Target, a peptidyl-prolyl cis-trans isomerase from a Planctomycetaceae bacterium: MTESTTKTIDFGDCVQIHYTSKSLEGSIIETSARRDPFEFIVGADDVVPGLSKGLIGLSQGDKHSLAIPADQAFGKHNPDLIQSVSRLFVRQNVQAGDQLIAEVEGAPLDVWVQKVFEDEVQLDANHPLAGETLLIDIEIVHVESAEAAQTG

Starting antibody Fv, with heavy (HC) and light (LC) chains each numbered sequentially: VH: QVQLVQSGAEVKKPGSSVKVSCKASGGTLSNSVVSWVRQAPGQGLEWMGWIDPSSGNTNYAQKFQGRVIITADESSNTAYMELNSLKSEDTAVYYCAKREKYRFGPLVPKKPEFKVIWGQGTMVTVSS VL: DIVLTQTPLSLPVSLGDQASISCRSSQSIVDISGTILLHWYLQKPGQSPKLLIYKVSNRASGVPDRFSGSGSGTDFTLKISRVEAEDLGVYFCSQDNALMQTTFGAGTKLELK

Computed backbone of the complex, before any changes:
Amino acid sequence: MTESTTKTIDFGDCVQIHYTSKSLEGSIIETSARRDPFEFIVGADDVVPGLSKGLIGLSQGDKHSLAIPADQAFGKHNPDLIQSVSRLFVRQNVQAGDQLIAEVEGAPLDVWVQKVFEDEVQLDANHPLAGETLLIDIEIVHVESAEAAQTG
Amino acid sequence: QVQLVQSGAEVKKPGSSVKVSCKASGGTLSNSVVSWVRQAPGQGLEWMGWIDPSSGNTNYAQKFQGRVIITADESSNTAYMELNSLKSEDTAVYYCAKREKYRFGPLVPKKPEFKVIWGQGTMVTVSS
Amino acid sequence: DIVLTQTPLSLPVSLGDQASISCRSSQSIVDISGTILLHWYLQKPGQSPKLLIYKVSNRASGVPDRFSGSGSGTDFTLKISRVEAEDLGVYFCSQDNALMQTTFGAGTKLELK
Repeated sequence: MTESTTKTIDFGDCVQIHYTSKSLEGSIIETSARRDPFEFIVGADDVVPGLSKGLIGLSQGDKHSLAIPADQAFGKHNPDLIQSVSRLFVRQNVQAGDQLIAEVEGAPLDVWVQKVFEDEVQLDANHPLAGETLLIDIEIVHVESAEAAQTG
Repeated sequence: QVQLVQSGAEVKKPGSSVKVSCKASGGTLSNSVVSWVRQAPGQGLEWMGWIDPSSGNTNYAQKFQGRVIITADESSNTAYMELNSLKSEDTAVYYCAKREKYRFGPLVPKKPEFKVIWGQGTMVTVSS
Repeated sequence: DIVLTQTPLSLPVSLGDQASISCRSSQSIVDISGTILLHWYLQKPGQSPKLLIYKVSNRASGVPDRFSGSGSGTDFTLKISRVEAEDLGVYFCSQDNALMQTTFGAGTKLELK
């Protein structure tokens, strides 16, 4: 009987990864490069489903790049998340594309100015990659099976 | 656990300025919004403005527009509030308060727990 | 231009009493998602405010269940079912608009008779 050190990732496993996420244009959206590895359960609802699916079959030490389509990442752009606020609540020099803070379901969220009108400012509360492909470079730092994670 | 530690009490003359600091320990100001709120002796709370330290974006109460400058330095994990052209009516305890933002990235945007972390307050006295 | 009017401004009680504090907003204000951002704080002498109730009716972590919040539109209420000595102090309501601009009520002092 041989003991294998090659564990492949499956749903329910606990993984630690380093990652860098990017837009199709190449802009870095987020990176773990200067932080501890990100730890999560594969298939949990606190990561995008395309990431969990893309890790299946990989092993500790693997480096991998994924292109995750919008329906497995941040979903479609939702026009109901475009809302107007009074021009009086924003600074005079606000421009389309500017980032502001708004409250959504009682929590501060980065929002982006869609259009500036004389009396109001139209804000977009969608994720910046809503409707877009997510590019993500990954390094698998650690893999722990579902059984070990439960004891752990 | 995050704590906000503010600079010490100050006594100022009318017409001068004050700059109060608010340093986070046990955590970071990244991915937060830092608000400044003051309280005159025996009176209620008054919101002055806030800053998003990561972007530098600010939002000021109209009453303080032109007199308040709120800044942050992520590298020192410190936010600042400067109030200019002080009057005796500006005598108050000045508080910073921190709220966590939604997180972005390849993760599902995660709504933070609703939690407000307050600094201990800084007494600023304006007298002749 | 939101004004929050608290009543009463002073509320004398005996320990064990029920207490009720009102907060009325001059206009109905919601965040981008339609959520009412009306909160309640307790401030004891020499201390920073402490969050009690957020988003009208949600108790903050560690807040006893004798505290409850309710209301809709422009009228909101904080209730304490049985006042304890540690509940004495000044209660503030606050309301945020969609861009996180905050208004506070003037406060209600809960004190022993």

All structures and binding outcomes here are computed predictions, not measurements.

## Variant 1

Q: HC V33 in CDR-H1 rests on target I101 and P108, and HC P112 in CDR-H3 on target A107. What predicted binding verdict would you give HC V33Q plus P112R?

A: Unfavourable; predicted binding falls sharply, and the start remains the current lead. The complex cannot be modelled reliably, so contacts offer no explanation.

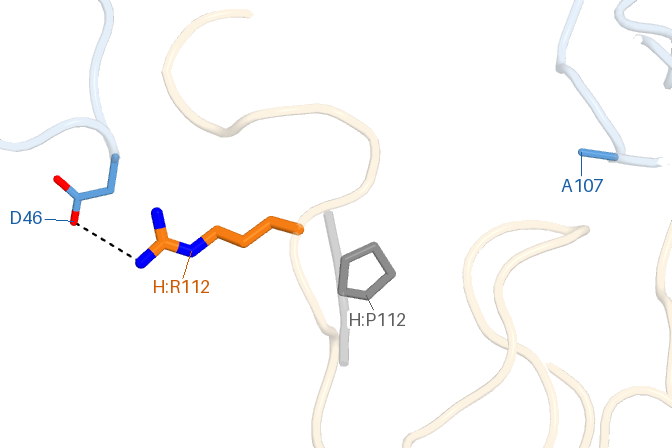
HC P112R near target D46 and A107, with the old side chain gray, the new one orange and target residues blue. Here and below, any dashes link polar atoms that lie close in one sampled model; the text counts only contacts that most of the models share.

## Variant 2

Q: HC D52 in CDR-H2 touches target I101 near the like-charged D110. LC L99 in CDR-L3 contacts target V85, F89 and A102. Do HC D52L and LC L99I favour predicted binding or disfavour it?

A: They disfavour it. HC L52 keeps target I101, but LC I99 loses target A102. Removing the apparent repulsion may not repay the altered packing.

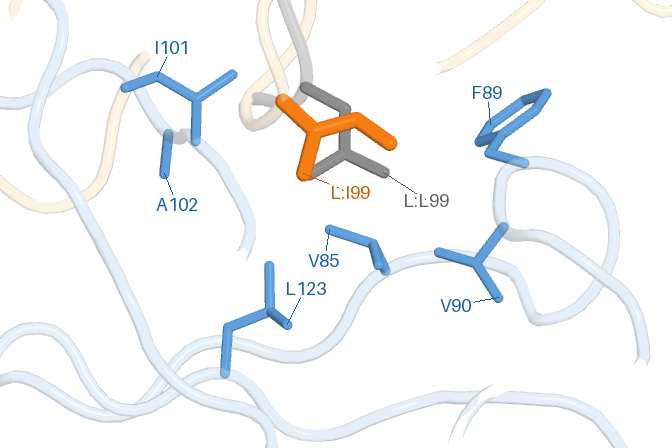
LC L99I among target V85, F89 and A102.

## Variant 3

Q: In CDR-H3, HC K101 touches target P108 and salt-bridges D110, while HC P106 meets target Y19 and I136. Is HC K101R plus P106M a gain, a loss, or neutral for predicted binding?

A: A loss. HC R101 keeps the bridge and shifts to target I101, while HC M106 moves to target F38. HC Y102 loses its hydrogen bond to target V104, suggesting a less well seated loop.

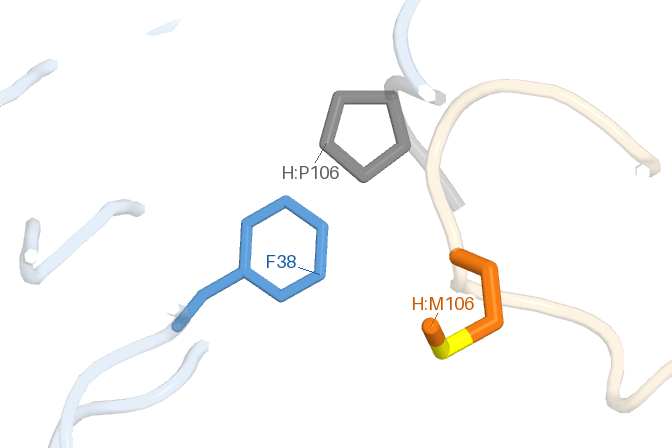
HC P106M beside target F38, with the old binder overlaid on the new pose.

## Variant 4

Q: LC T35 in CDR-L1 grazes target E105 and G106, and LC N97 in CDR-L3 skims target F89 and E103. Relative to the current lead, would LC T35K plus N97E be expected to raise or lower binding?

A: Neither; predicted binding is about unchanged, and the edits are dropped. LC K35 meets target E105 and LC E97 meets target F89, but HC K111 loses its salt bridge to target E105, perhaps cancelling any benefit.

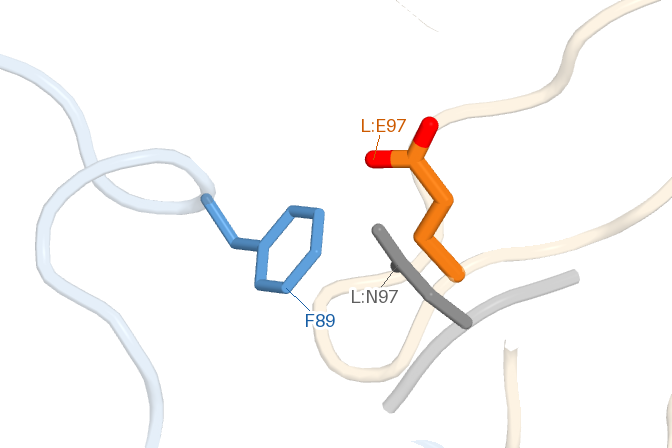
LC N97E beside target F89.

## Variant 5

Q: In CDR-H3, HC F104 lies against target L109, D110 and H127, and HC P109 against target F74. Would HC F104R plus P109Q be predicted to bind better or worse than the current lead?

A: Better, and this becomes the current lead. HC R104 contacts target L109, H127 and P128 and hydrogen-bonds to the D110 and A125 backbones. HC Q109 touches target H127 and bonds backbone to backbone with D46, as HC L107 now does with target V48. Arginine's tip and glutamine's backbone NH supply donors the old residues lacked, so either edit could contribute.

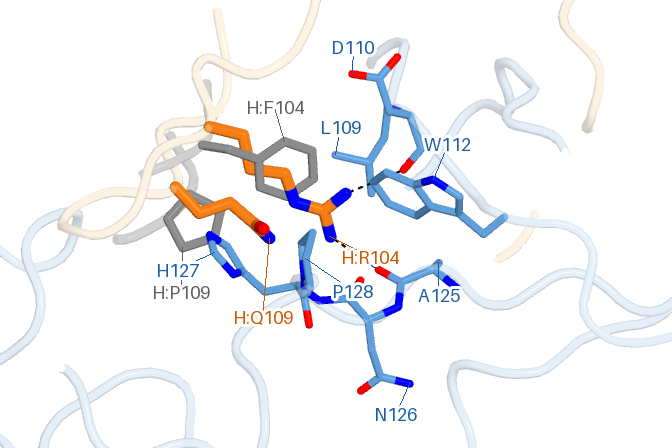
HC F104R and P109Q with target L109, D110, A125, H127 and P128.

## Variant 6

Q: HC E100 in CDR-H3 hardly reaches target P108, and LC K55 in CDR-L2 only brushes target E105 and G106. Is HC E100F plus LC K55Q predicted to bind less or more avidly than the current lead?

A: About equally avidly, so neither edit is kept. Both new residues remain peripheral, which probably explains the tolerance.

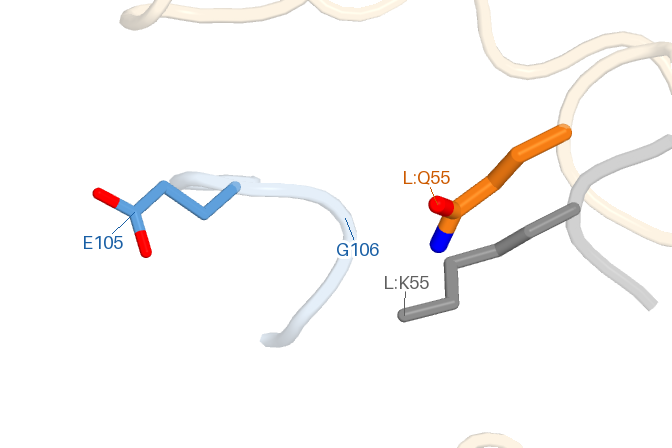
LC K55Q near target E105 and G106.

## Variant 7

Q: HC N57 in CDR-H2 bonds to target Q99's backbone. HC K101 bridges to target D110, HC R104 bonds to the target backbone, and HC L107 nestles among target Y19, F38, L51 and I136. What verdict would you give HC N57K, K101S, R104G and L107S?

A: Unfavourable; predicted binding drops steeply. HC K57 touches target Q99 and I101, but the three shortened CDR-H3 residues surrender a salt bridge, hydrogen bonds and hydrophobic packing, probably a cumulative cost.

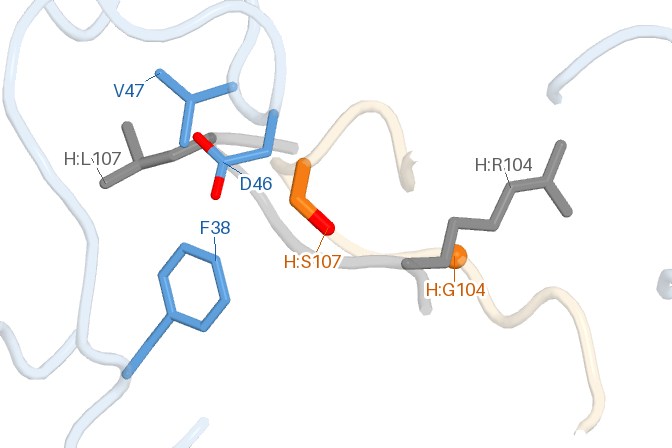
HC L107S and R104G near target F38, D46 and V47, with the old binder overlaid.

## Variant 8

Q: HC R103 grazes target F38, and HC P106 now touches target S21 and E30. In CDR-L1, LC D31 contacts target E103 through G106, while LC T35 skims target E105 and G106. Do HC R103T and P106G with LC D31K and T35V favour predicted binding or disfavour it?

A: Neither, it seems, and the current lead stands. HC T103 and LC K31 have no stable partner, HC G106 makes little contact, and LC V35 meets target E105. The contacts do not explain why the losses cost so little.

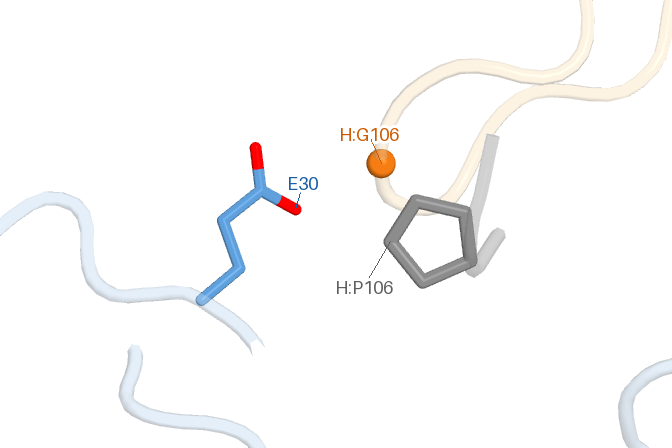
HC P106G near target E30, with the old binder overlaid.

## Variant 9

Q: In CDR-H3, the HC G105 backbone hydrogen-bonds to target H127, and HC K110 leans on target D46. Is HC G105V plus K110R a predicted gain, loss, or neutral?

A: A loss. HC V105 keeps the bond and HC R110 adds a salt bridge to target D46, but HC Q109 loses its backbone bond there. Either edit may distort the loop.

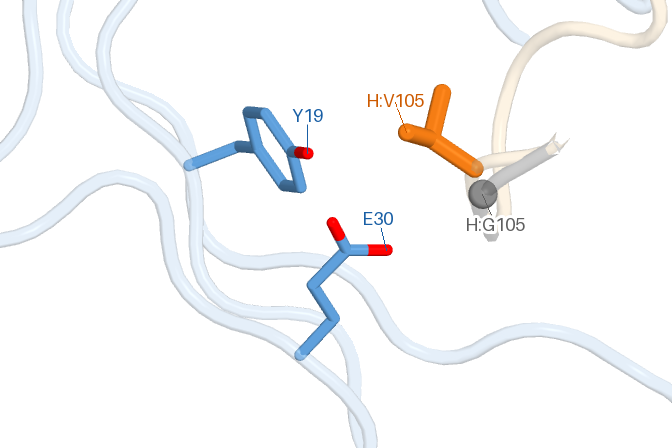
HC G105V near target Y19 and E30.

## Variant 10

Q: HC V33 touches target P108, and HC G105 bonds to target H127. Would HC V33S plus G105P be expected to raise or lower binding?

A: Lower it greatly, most likely. HC S33 scarcely reaches the target, HC P105 has no lasting contact, and HC Q109 again loses its bond to target D46. Serine offers less hydrophobic surface, while proline, rigid and lacking an NH, may disrupt backbone bonding.

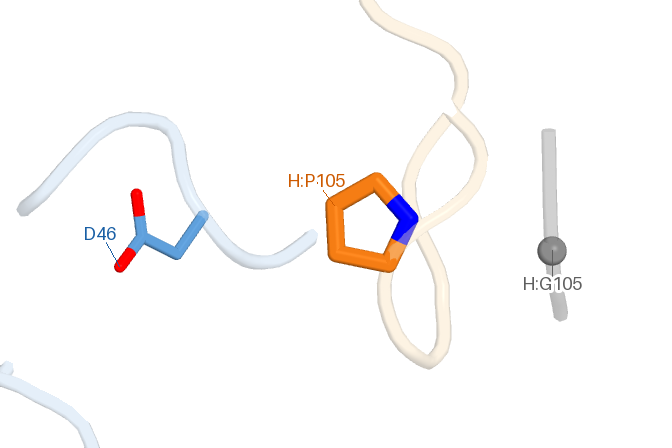
HC G105P with target D46 and the old binder overlaid.

## Variant 11

Q: HC L107 sits among target Y19, F38, L51 and I136, and HC V108 touches target F38 and D46. LC A98 in CDR-L3 pairs backbones with target E103. Would HC L107F and V108Y with LC A98L be predicted to bind better or worse?

A: Better, and all three enter the current lead. HC F107 keeps leucine's partners, HC Y108 contacts target F38 and V47, and LC L98 adds target Q83 and V85 while retaining its backbone bond. Larger side chains plausibly fill these mostly hydrophobic surfaces more completely, though no edit is isolated.

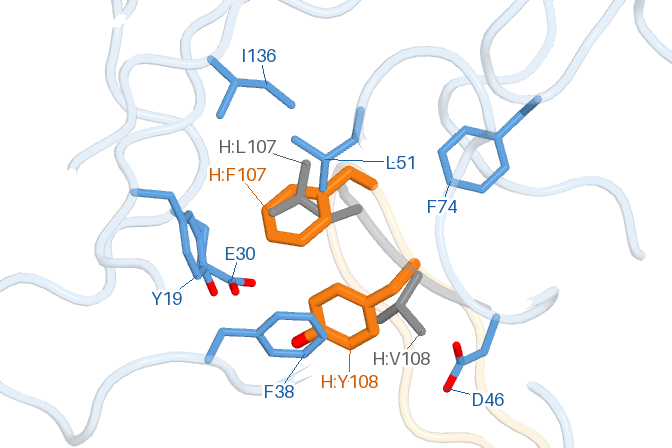
HC L107F and V108Y among target Y19, F38, D46, L51 and I136.

## Variant 12

Q: HC D52 touches target I101, HC G105 bonds to target H127, and LC T35 now contacts target E105. Is a variant with HC D52S, HC G105S and LC T35D predicted to bind less or more avidly?

A: Far less avidly. HC S52 keeps its packing, but HC S105 and LC D35 make only faint contact, and HC Y102 leaves target V104 and A107. Repulsion between LC D35 and target E105 may contribute.

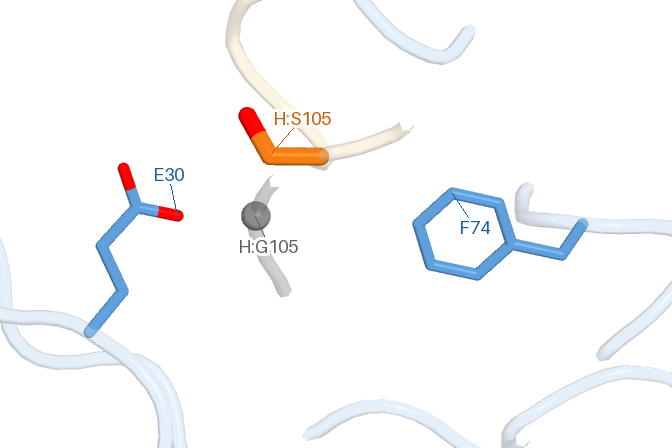
HC G105S near target E30 and F74.

## Variant 13

Q: HC K101 contacts target I101 and P108 and salt-bridges D110, while HC K110 touches target D46. What verdict would you give HC K101L plus K110N?

A: Unfavourable; predicted binding falls a long way. HC L101 lies against target I101, P108 and L109 but cannot form the bridge, and HC N110 nearly loses target D46. Removing two positive charges beside aspartates probably outweighs the extra packing.

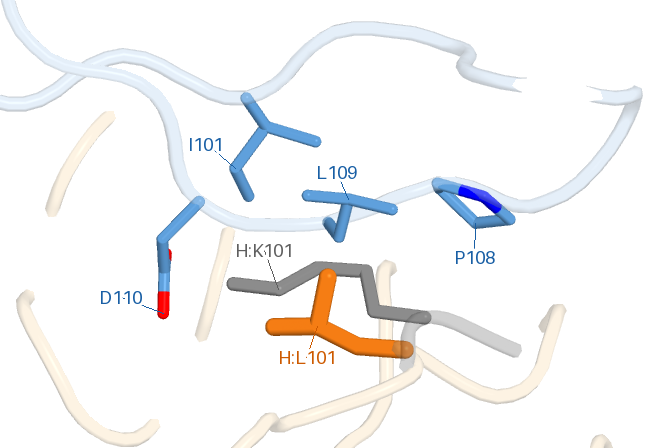
HC K101L with target I101, P108, L109 and D110.

## Variant 14

Q: In CDR-H3, HC G105 bonds to target H127, HC K110 touches target D46, and HC F114 grazes target G106. LC S33 in CDR-L1 bonds to target E105's backbone. Do HC G105R, K110H and F114Y with LC S33R favour predicted binding or disfavour it?

A: They favour it, and all four join the current lead. HC R105 keeps its backbone bond, salt-bridges target E30, hydrogen-bonds to Y19 and touches F38, despite the nearby positive R35. HC H110 hydrogen-bonds to target D46, LC R33 bridges to target E105 and touches L81, and HC Y114 stays peripheral. Better pairing with acidic residues is the likely shared reason.

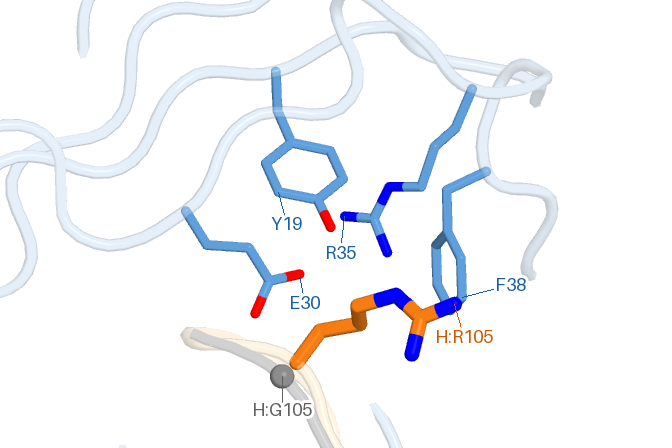
HC G105R among target Y19, E30, R35 and F38.

## Variant 15

Q: HC E100 brushes target P108, and HC R104 bonds to the backbones of target D110, A125 and N126. HC K111, also in CDR-H3, salt-bridges target E105 and touches A107. Are HC E100F, R104F and K111D together a predicted gain, loss, or neutral?

A: A large loss. HC F100 remains marginal, HC F104 keeps only target H127, and HC D111 disengages. Since HC E100F is tolerated in variant 6, the lost hydrogen bonds and reversed charge are the likelier causes.

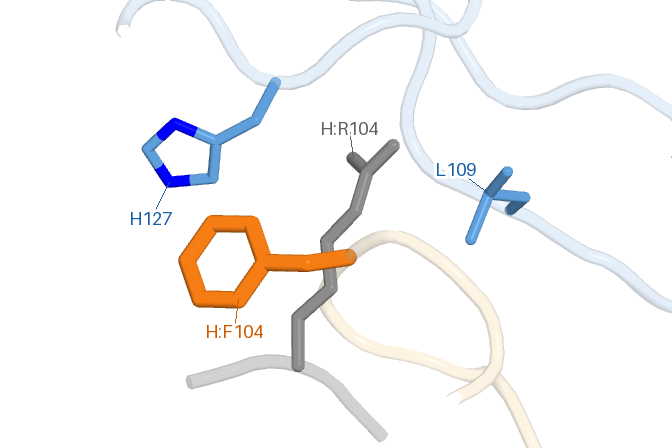
HC R104F near target L109 and H127, with the old binder overlaid.

## Variant 16

Q: HC D52 rests on target I101, while HC Q109 bonds to target D46 and touches H127. Would HC D52Y plus Q109K be expected to raise or lower binding?

A: Lower it considerably, most likely. HC Y52 keeps target I101, but neighbouring HC W50 loses it, and HC K109 finds no steady partner. Crowding in CDR-H2 and a loosened CDR-H3 may both matter.

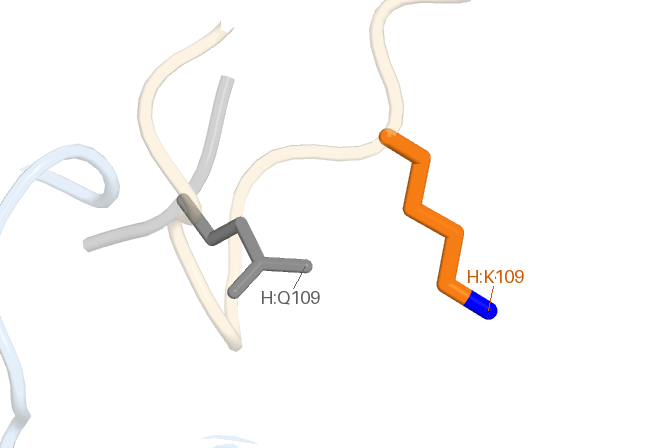
HC Q109K with the old binder overlaid and no target residue close enough to draw.

## Variant 17

Q: HC D52 lies by target I101 and D110, and LC N97 skims target F89 and E103. HC R99 in CDR-H3 salt-bridges target E103, bonds to G106 and touches P108. Would HC D52R and R99L with LC N97Y be predicted to bind better or worse?

A: Far worse. No dependable complex emerges, so the new contacts are unknown. Losing HC R99's polar anchoring is a plausible cause.

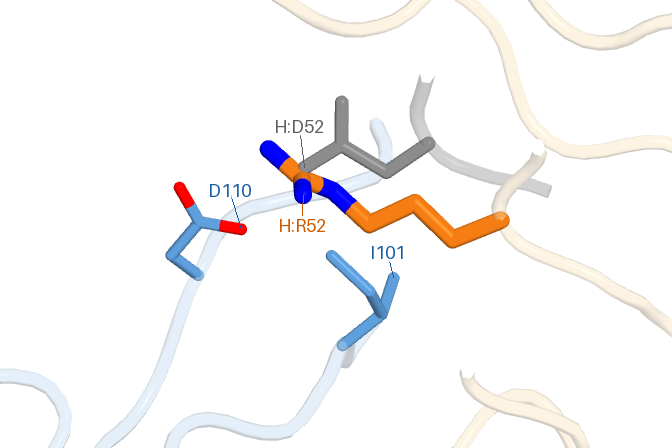
HC D52R near target I101 and D110.

## What this target wants

The best design is variant 14, which also carries the edits of variants 5 and 11 and is predicted to bind far better than the start: VH: QVQLVQSGAEVKKPGSSVKVSCKASGGTLSNSVVSWVRQAPGQGLEWMGWIDPSSGNTNYAQKFQGRVIITADESSNTAYMELNSLKSEDTAVYYCAKREKYRRRPFYQHKPEYKVIWGQGTMVTVSS VL: DIVLTQTPLSLPVSLGDQASISCRSSQSIVDIRGTILLHWYLQKPGQSPKLLIYKVSNRASGVPDRFSGSGSGTDFTLKISRVEAEDLGVYFCSQDNLLMQTTFGAGTKLELK

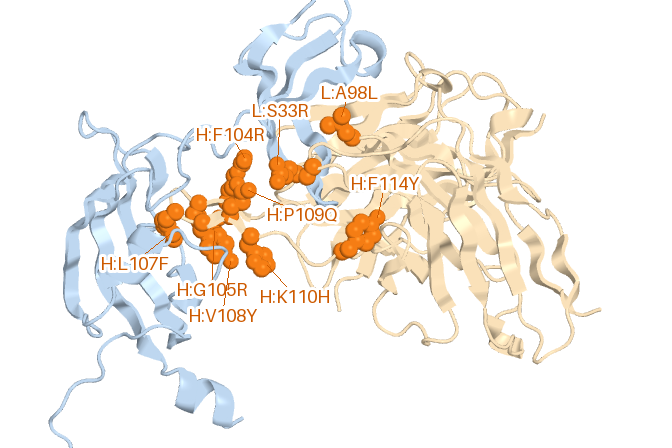
The final complex, with the target pale blue, the binder pale orange and changed side chains as orange spheres.

The predictions favour a CDR-H3 that combines hydrophobic packing with backbone hydrogen bonds. Aromatic HC F107 and Y108 cover the surface around target Y19, F38, V47 and L51, while HC Y102, R104 and Q109 bond to the target backbone. Hydrophobic HC V33 and LC L98 and L99 cover target P108, V85 and F89, respectively.

They also favour well-placed positive charges: HC R99, K101 and R105 face target E103, D110 and E30, while HC K111 and LC R33 share target E105. HC H110 offers target D46 a hydrogen bond.

They disfavour stripping those charges, shrinking hydrophobic anchors, or placing proline at HC 105. Every variant replacing HC D52 fares worse despite its acidic neighbour, and added positive charge does not always help. Because all edits come in groups, these preferences for single positions remain inferences.